# Exploring an antibody interface with fowlpox FPV093

The surface this antibody covers is mostly helical, with aromatic and polar side chains bordered by charged residues and a stretch of loop. It belongs to FPV093, a probable FAD-linked sulfhydryl oxidase from Fowlpox virus.

Target sequence: MDPRYWGSSFWIVIFIIITKFKHDIETCKRHLYNICKALPCAECKDHALQAIQKNNIMSSNDINYIYFFFISLYNNLVFNPERCIDIKKVKKLI

Starting antibody Fv: VH: QVQLVQSGAEVKKPGASVKVSCKAFGYTFTDYIIHWVRQAPGQGLEWVGWINPNSGGTNYAQKFQGRVTMTRDTSISTAYMELSRLRSDDTAVYYCARIGRRRRAFGIWGQGTMVTVSS VL: DIQMTQSPSSVSASVGDRVTIACRASESIFDFLNWYQQRPGKAPQLLIYAADNLASGVPSRFSGSGSGTDFTLTINSLQPEDFATYYCQQTVSYPLTFGGGTKLEIK

Here is the predicted structure of the unmutated complex.
């Protein structure tokens, strides 16, 4: 399925998970991994899971690192740059 | 065979404008963003901006704000970059490139258009 | 803006040599880095995407590595067609900035 149909929804779910579980990082990471595993595009799924592994997301204890990683991943998955998050304007979650 | 074919070389005087074209072949033109990248003689690659051929939306590097205009004509699958108030340091090869939908990779490049600005 | 710094700016090598080119980002770009090859008088061509994935048709003598801020491109057993300029590029934020390039010359 083309990311144009689900990209914005993917980001909304990621943002909700991160903000809800920012103080329970292990639960947060598990939910984020499962969302990526369920992506309706096989190439996008493989990209996301490989990126999670390469960047040691599942072993990280830094919620801000995880947050900025998922912003960057979302921005690299979206077709339409007009829907990208301007990472320069994003503040740390704390 | 996916390709981008650009207009020919241009020689301009300082203060003039130039408009470079980039015609797309072998794919649905409106499905991919077109970027413009320039390279001064003996120098590296410099990003100029992008145009979304579907919406006509654009984004320009701050250095070019106010001097560059990117447009397209979807009926002939062609993107354009116009640079105004030319100066000698605008002398460069101007490339159009198609960015991939994933990984933001420039997999398809035009052949380049040499723009020379001299008095 | 994310600044990309390549080193060395040029390198001389012989056919059959192993060459390593470095690229450093001013802030973490995770693995969102591409490499391009530009032969003299030609447009750049995609070589590697997402730090270590070979683009279609790229010989296995090319490899990429790194994450975060420090990345390398390695060419094993140089061939005559590998004498070119190599550019890295971050894909995290606009503007999509390039490194200054590394020119690989025949010794």
């Amino acid at each position: 399925m083309d990311p144009r149909y689900w990209g914005s929804s993917f980001w909304i779910v990621i943002f909700i998970i991160i903000t809800k579980f920012k103080h329970d990082i292990e639960t947060c990471k598990r939910h984020l991994y499962n969302i990526c595993k369920a992506l309706p595009c096989a190439e996008c799924k493989d990209h996301a899971l490989q990126a999670i592994q390469k960047n040691n997301i599942m072993s990280s204890n830094d919620i801000n690192y995880i947050y900025f990683f998922f912003i960057s991943l979302y921005n690299n998955l979206v077709f339409n740059p007009e829907r990208c998050i301007d990472i320069k304007k994003v503040k740390k979650l704390i | 065979q996916v390709q981008l074919v650009q207009s020919g070389a241009e020689v301009k005087k300082p203060g003039a404008s130039v408009k470079v074209s980039c015609k797309a072949f072998g794919y649905t033109f409106t499905d991919y963003i077109i970027h413009w990248v320039r390279q001064a003689p003996g120098q590296g690659l410099e990003w100029v901006g992008w145009i979304n051929p579907n919406s006509g939306g654009t984004n320009y590097a701050q250095k070019f704000q106010g001097r560059v205009t990117m447009t397209r004509d979807t009926s002939i699958s062609t993107a354009y970059m116009e640079l105004s108030r030319l100066r000698s340091d605008d002398t460069a090869v101007y490339y159009c490139a198609r960015i991939g939908r994933r990984r933001r990779a420039f997999g398809i490049w035009g052949q380049g258009t040499m723009v020379t600005v001299s008095s | 803006d994310i600044q990309m710094t390549q080193s060395p700016s040029s390198v001389s090598a012989s056919v059959g040599d192993r060459v390593t080119i470095a690229c450093r980002a001013s802030e973490s770009i995770f693995d969102f880095l591409n490499w391009y090859q530009q032969r003299p008088g030609k447009a750049p061509q995609l070589l590697i995407y997402a730090a270590d994935n070979l683009a279609s048709g790229v010989p296995s003598r090319f490899s990429g590595s790194g994450s975060g801020t420090d990345f390398t491109l390695t060419i094993n057993s140089l061939q005559p067609e590998d004498f070119a300029t190599y550019y890295c590029q971050q894909t995290v934020s606009y503007p999509l900035t390039f490194g200054g390039g590394t020119k690989l010359e025949i010794k």

All structures and outcomes here come from computation, and none has been confirmed by experiment. Numbering runs sequentially along each chain. Antibody residues are marked heavy or light, and unmarked residues belong to the target. Each step makes its swaps on the template, the best design so far, and is compared with it.

## Heavy D31V and light F30Y

What happens when heavy D31V accompanies light F30Y?

Predicted binding is about the same, and the template stays. Light Y30 keeps the phenylalanine's contacts with N55, Y65, F68, F69 and S72, adding hydrogen bonds to the backbones of Y65 and F69. Heavy V31 gives up a salt bridge to R4. Gain and loss may cancel, or both may be small.

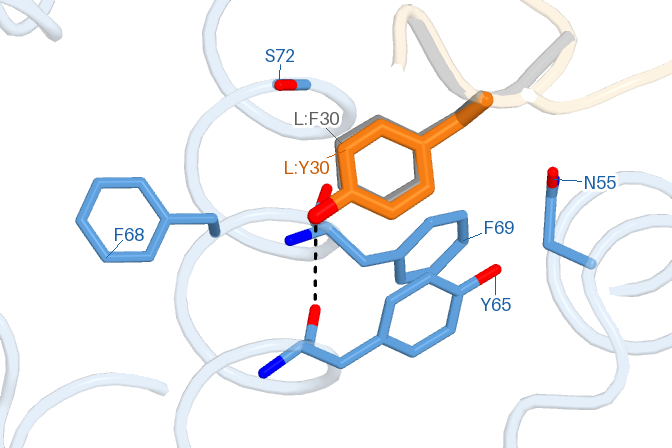
Light F30Y beside N55, Y65, F68, F69 and S72, with the old side chain gray, the new one orange and target residues blue. Here and below, any dashes link polar atoms that lie close in one sampled model; the text counts only contacts that most of the models share.

## Heavy I33P/R101G/R102G

How does the complex respond to heavy I33P/R101G/R102G?

The swaps are predicted to be tolerated, with no gain, and are not kept. Heavy P33 retains the isoleucine's contact with P81 but loses F79, which heavy Y32 and I99 pick up. The glycines remove salt bridges from heavy R101 to D2 and heavy R102 to E43, suggesting that these contribute little overall.

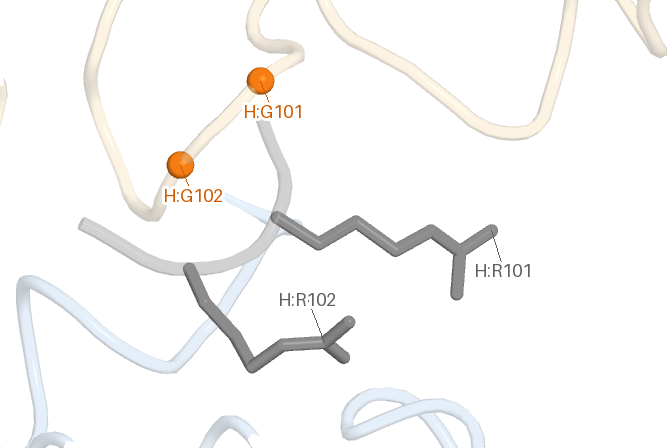
Heavy R101G/R102G, with the old binder laid onto the new pose and no target residue near enough to draw.

## Heavy I33P/R101G

And what about heavy I33P/R101G alone?

Predicted binding is again level, so the template stands. The D2 salt bridge disappears, as does the like-charge encounter between heavy R101 and R4, which may offset it. Comparison with the previous step indicates that heavy R102G makes little difference in this background.

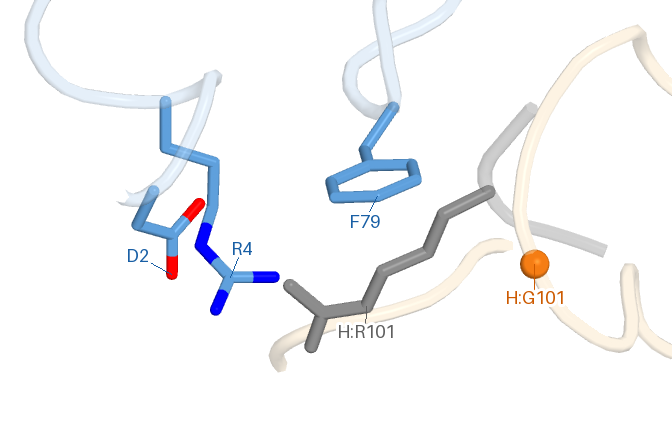
Heavy R101G with D2, R4 and F79.

## Heavy G57N and light D31Y/F32K

What comes of combining heavy G57N with light D31Y/F32K?

The result is a far poorer predicted binder and is dropped. In the template, light D31 pairs with K54 and hydrogen-bonds to N55, light F32 lies against S72, L73 and N76, and heavy G57 only grazes E82. The variant cannot be placed reliably, so its contacts are unknown. Losing both the salt bridge and the aromatic ring is a plausible cause.

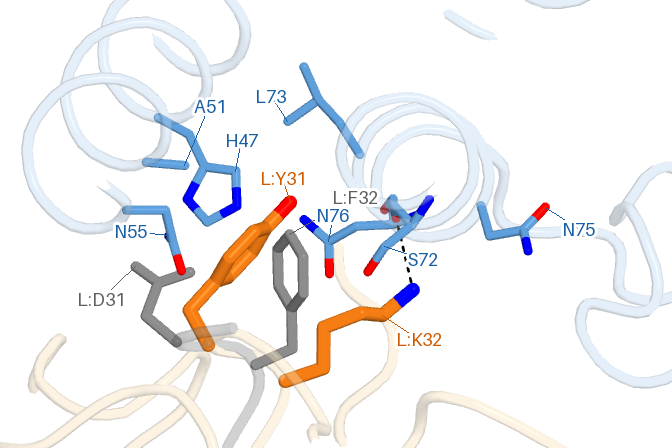
Light D31Y/F32K with H47, A51, N55, S72, L73, N75 and N76.

## Heavy W50I and light F32W/T91S

How does heavy W50I fare alongside light F32W/T91S?

This set is predicted to destabilize the complex and is not adopted. The larger light W32 reaches H47 and A51 and hydrogen-bonds to S72, but light S91 loses the threonine's hydrogen bonds to N76. Heavy I50 keeps P81 and loses E82. The pose also shifts, so the added contacts may come at the expense of the overall fit.

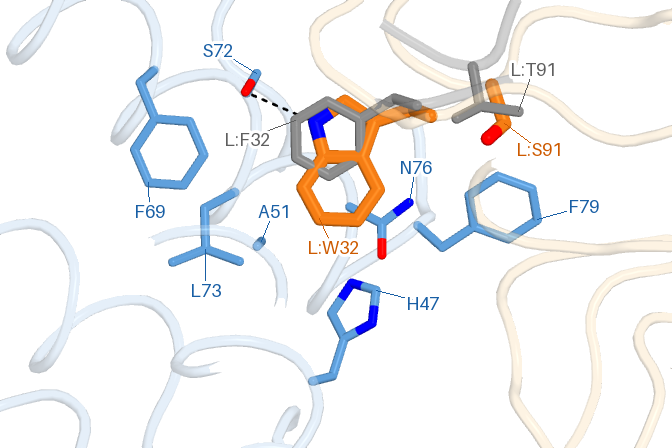
Light F32W/T91S with H47, A51, F69, S72, L73, N76 and F79.

## Heavy R103T and light F30N/P95D

Where does heavy R103T with light F30N/P95D lead?

Predicted binding is much weaker, and the template is retained. No dependable pose emerges. The swaps remove the heavy arginine that engages H47 and the light ring seated against Y65, F68 and F69, either of which could matter. Light P95 has only a glancing contact with K88, though it may help shape its loop.

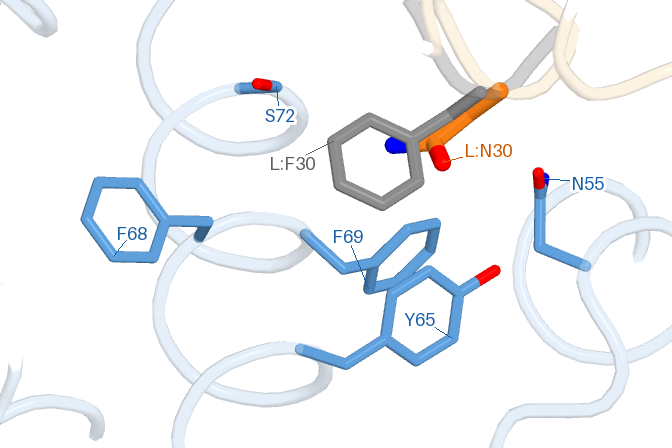
Light F30N with N55, Y65, F68, F69 and S72.

## Heavy R102K/R104S and light V92S

What is the effect of heavy R102K/R104S plus light V92S?

Together they are predicted to be damaging and are left behind. Heavy K102 preserves the E43 salt bridge, while light S92 trades packing against S72 and I87 for a hydrogen bond to S72. Heavy S104 scarcely reaches N75 and N76, where the arginine rests and bonds to the N75 backbone. That loss may contribute, although it is not tested alone.

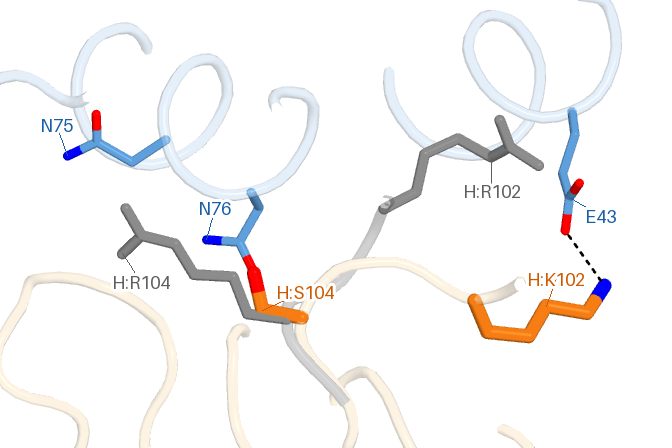
Heavy R102K/R104S with E43, N75 and N76, the old binder laid onto the new pose.

## Heavy I33P/R101G and light V92Y

What if heavy I33P/R101G is joined by light V92Y?

Predicted binding hardly moves, and nothing is carried forward. Light Y92 touches S72 and I87 as the valine does, and since the heavy pair alone is also neutral, the bigger ring seems to add little. Heavy R104 loses N75 and N76 here too, so those contacts are not always needed.

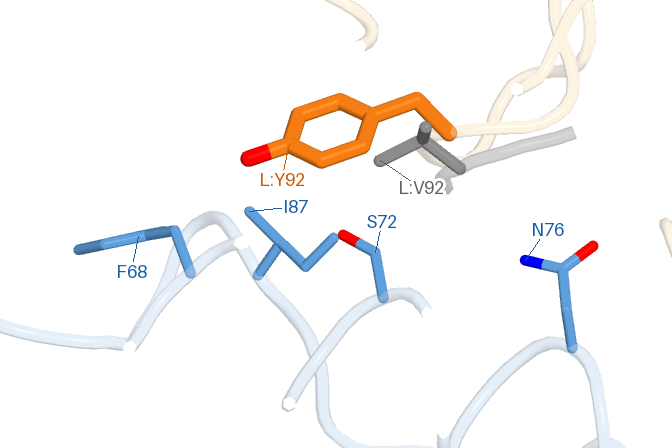
Light V92Y with F68, S72, N76 and I87.

## Heavy I99Q/R102H

How does heavy I99Q/R102H compare with the template?

It is a better predicted binder and becomes the new template. Heavy H102 gives up the E43 salt bridge but lies against P3 as well as E43 and C44. Heavy Q99 brushes F79, where isoleucine has no consistent contact. A compact ring may suit this patch, but these modest changes do not show which swap is responsible.

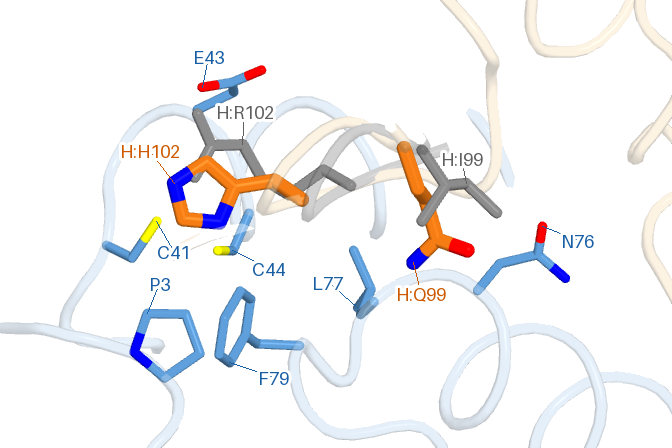
Heavy I99Q/R102H with P3, C41, E43, C44, N76, L77 and F79.

## Heavy D31I and light F30L/D31Q

What follows from heavy D31I with light F30L/D31Q?

They are predicted to destabilize the complex severely and are discarded. Heavy I31 loses the salt bridge to R4, and light Q31 loses the one to K54 while still bonding to N55. Light L30 keeps the aromatic neighbors but no longer reaches S72. Leucine may be a poor substitute for a flat ring, though the lost charges complicate that reading.

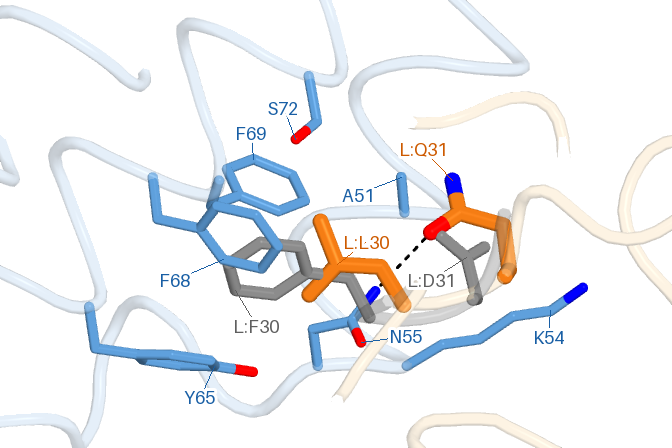
Light F30L/D31Q with A51, K54, N55, Y65, F68, F69 and S72.

## Heavy Q99K and light F30S

What does pairing heavy Q99K with light F30S do?

Predicted binding becomes far weaker, so the template holds. The variant's position on the target is too uncertain to read. Serine presumably cannot fill the space light F30 occupies beside Y65, F68 and F69. Heavy K99 also introduces a charge where glutamine skims the nonpolar F79.

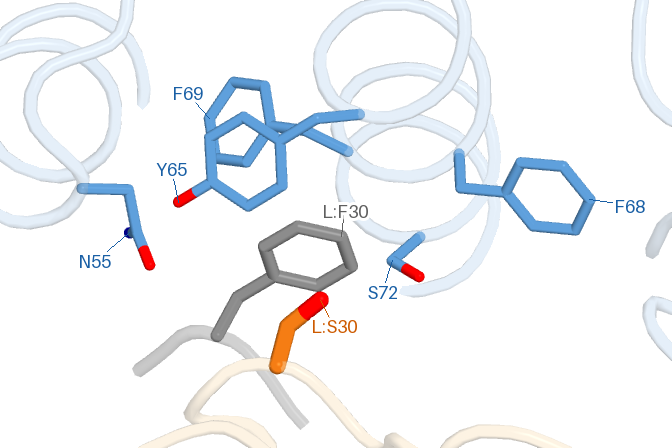
Light F30S with N55, Y65, F68, F69 and S72.

## Heavy N54K/F106L and light D31S

How do heavy N54K/F106L and light D31S turn out?

They are predicted to stabilize the complex, and all enter the template. Light S31 loses the salt bridge to target K54 but stays against it and keeps the hydrogen bonds to N55, so a small polar side chain appears sufficient. Heavy K54 brings a positive charge near R4, and heavy position 106 has no stable target contact before or after. The contacts do not explain the gain.

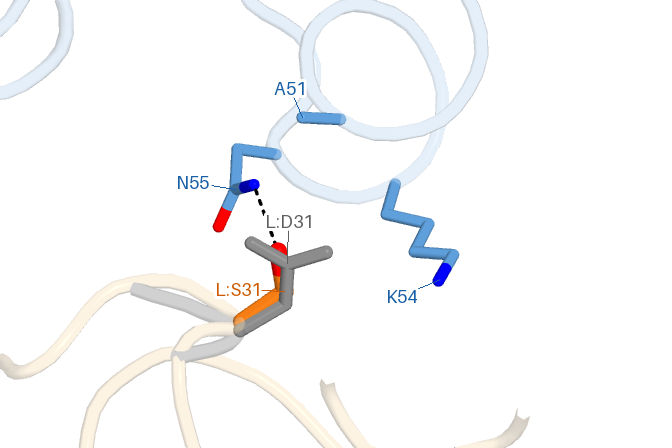
Light D31S with target A51, K54 and N55.

## Heavy S55H/R101V and light F30Q

What results from heavy S55H/R101V with light F30Q?

The combination is predicted to be highly damaging and is set aside. Light Q30 loses the ring's contacts with F68 and S72, and heavy H55 loses the serine's hydrogen bond to E82. Heavy V101 touches P3 and F79 without the D2 salt bridge. Because earlier steps tolerate removing heavy R101, the other swaps are likelier causes.

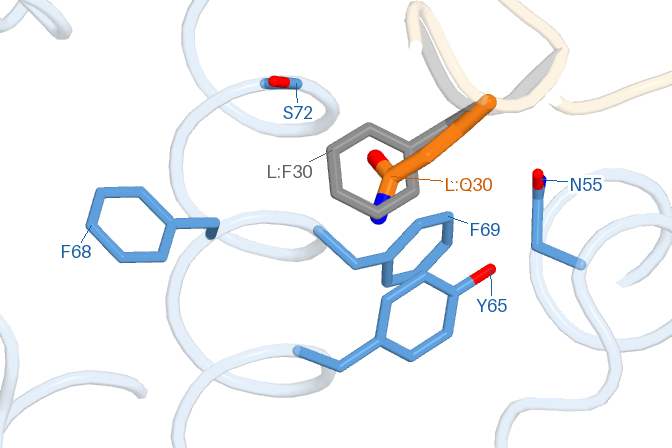
Light F30Q with N55, Y65, F68, F69 and S72.

## Heavy I33V and light N53D/V92N

What changes with heavy I33V and light N53D/V92N?

Predicted binding is stronger, and this design takes over as the template. Light D53 turns a passing contact with target K54 into a salt bridge, alongside that of light D52. Light N92 exchanges contact with I87 for a hydrogen bond to S72, while heavy V33 still meets P81. The new polar pairings plausibly help, though neither is isolated.

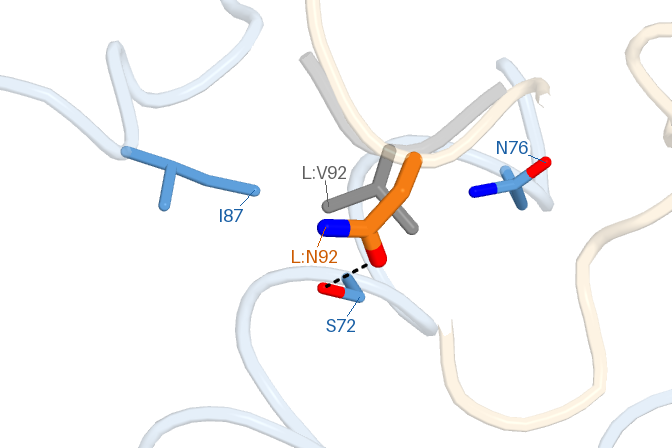
Light V92N with S72, N76 and I87.

## Heavy W50R and light S31L

How does the design respond to heavy W50R with light S31L?

It becomes a much poorer predicted binder, and neither swap is kept. Heavy R50 retains P81 and replaces packing against E82 with a salt bridge. Light L31 touches A51 and target K54 but loses the hydrogen bonds to N55, and light A50 loses its backbone bond to target K54. The new charge pair apparently cannot make up for the missing tryptophan, the lost bonds, or both.

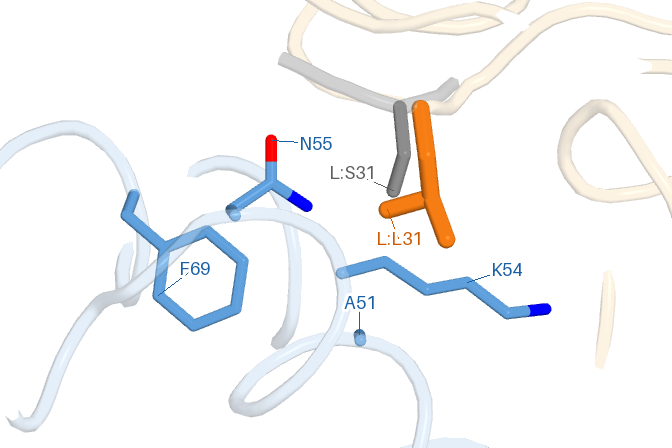
Light S31L with target A51, K54, N55 and F69.

## Heavy R103I and light F30D

What about heavy R103I together with light F30D?

Predicted binding is weaker, leaving the template in place. Heavy I103 still leans on H47 but lacks the arginine's hydrogen bond to it and its salt bridge to E43. Light D30 retains only F69 from the phenylalanine's broad footprint. A carboxylate probably suits this aromatic patch poorly, but either swap could be costly.

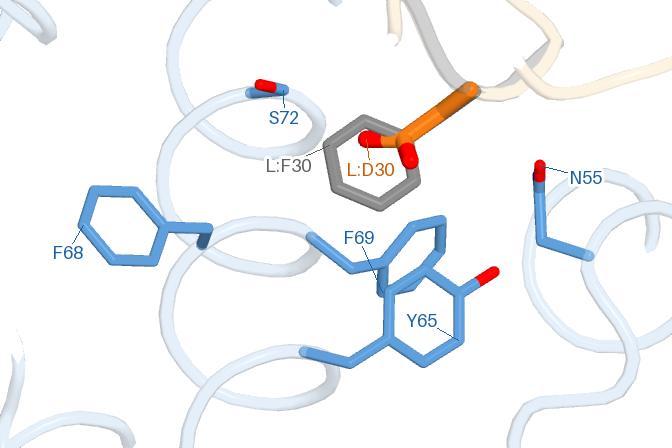
Light F30D with N55, Y65, F68, F69 and S72.

## Heavy V33I/H102R/A105I

Where does heavy V33I/H102R/A105I leave the design?

The swaps are predicted to be tolerated without benefit and are not taken up. Heavy R102 exchanges P3 and C44 for C41, a backbone bond to H47 and a salt bridge to E43, while heavy R103 loses its own E43 bridge. Heavy I33 adds F79, and heavy position 105 still makes no lasting contact. Histidine thus seems replaceable at heavy 102 in this setting.

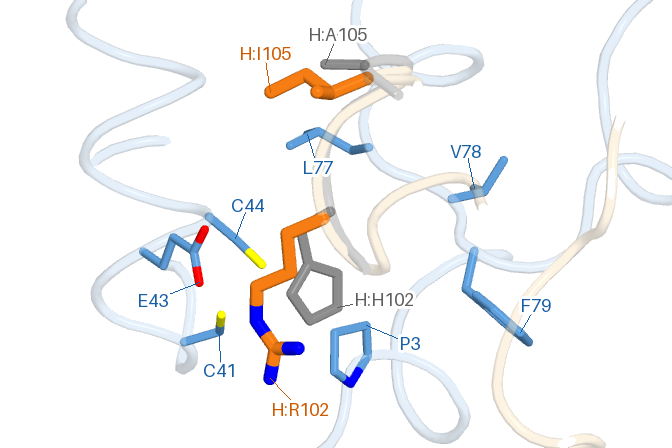
Heavy H102R/A105I with P3, C41, E43, C44, L77, V78 and F79.

## Heavy Q99R and light T91V

How do heavy Q99R and light T91V affect the complex?

Its predicted stability is essentially unchanged, as is the template. Heavy R99 rests against F79 where glutamine meets V78. Light V91 loses the side-chain hydrogen bond to N76 but keeps the backbone one. The earlier light S91 design loses both, hinting that the backbone's placement matters more than the hydroxyl.

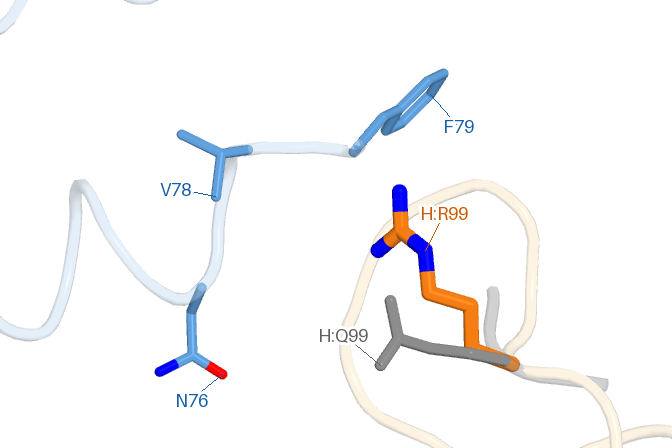
Heavy Q99R with N76, V78 and F79.

## Heavy V33I/K54N

What happens when heavy V33I/K54N restores the starting residues at those positions?

Predicted binding is comparable, and the template is kept. Heavy I33 meets P81 as valine does, and heavy N54 removes the positive charge near R4. Unless their effects cancel, this suggests that heavy V33 and heavy K54 contribute little to the earlier gains.

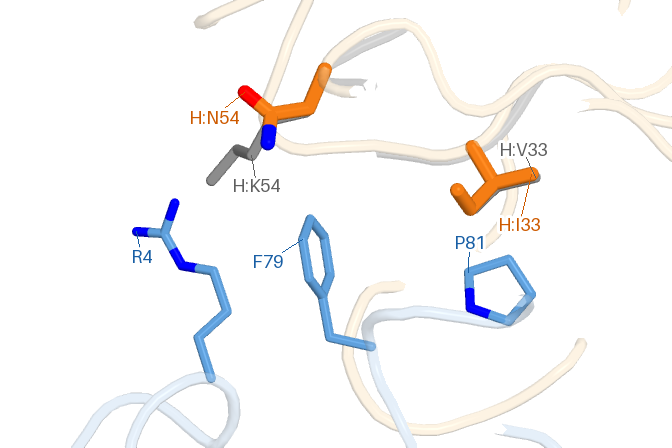
Heavy V33I/K54N with R4, F79 and P81.

## The resulting design and the target's preferences

The best design carries heavy I33V/N54K/I99Q/R102H/F106L and light D31S/N53D/V92N. It is a far better predicted binder than the start, with a confidently modelled interface.

Final sequence: VH: QVQLVQSGAEVKKPGASVKVSCKAFGYTFTDYVIHWVRQAPGQGLEWVGWINPKSGGTNYAQKFQGRVTMTRDTSISTAYMELSRLRSDDTAVYYCARQGRHRRALGIWGQGTMVTVSS VL: DIQMTQSPSSVSASVGDRVTIACRASESIFSFLNWYQQRPGKAPQLLIYAADDLASGVPSRFSGSGSGTDFTLTINSLQPEDFATYYCQQTNSYPLTFGGGTKLEIK

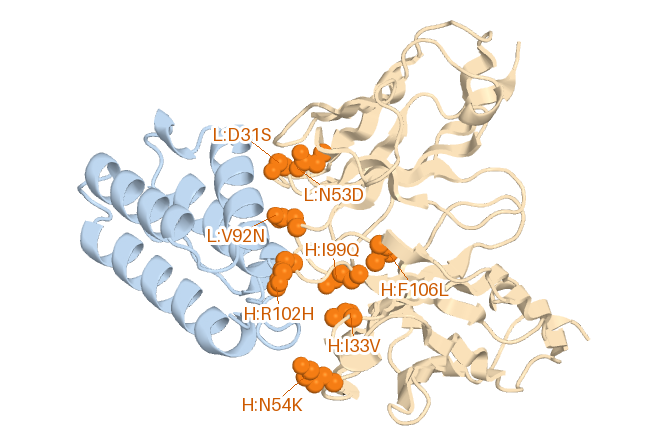
The whole final complex, with the target pale blue, the binder pale orange and side chains that differ from the start as orange spheres.

The predictions favor an aromatic ring at light 30, against Y65, F68 and F69. Phenylalanine and tyrosine both fit, whereas every design with a nonaromatic residue there fares worse, always in company with other swaps. At light 31 they favor a small polar residue, serine or aspartate, that bonds to N55. Acidic residues at light 52 and 53 complement target K54, while light F32, the backbone of light 91 and light N92 together cover S72 and N76.

On the heavy chain, the favored design holds P81 and E82 with heavy W50, supported by hydrogen bonds to E82 from heavy N52 and S55. Heavy R103 engages E43 and H47, and heavy R104 lies along N75 and N76. Heavy positions 33, 99, 101 and 102 accept more variety.

The predictions argue against removing the ring at light 30 or putting a bulky residue at light 31, and for caution in replacing light F32, heavy W50 or heavy R103. An added salt bridge or hydrogen bond is most promising when the existing aromatic packing and the bonds to N55 stay intact.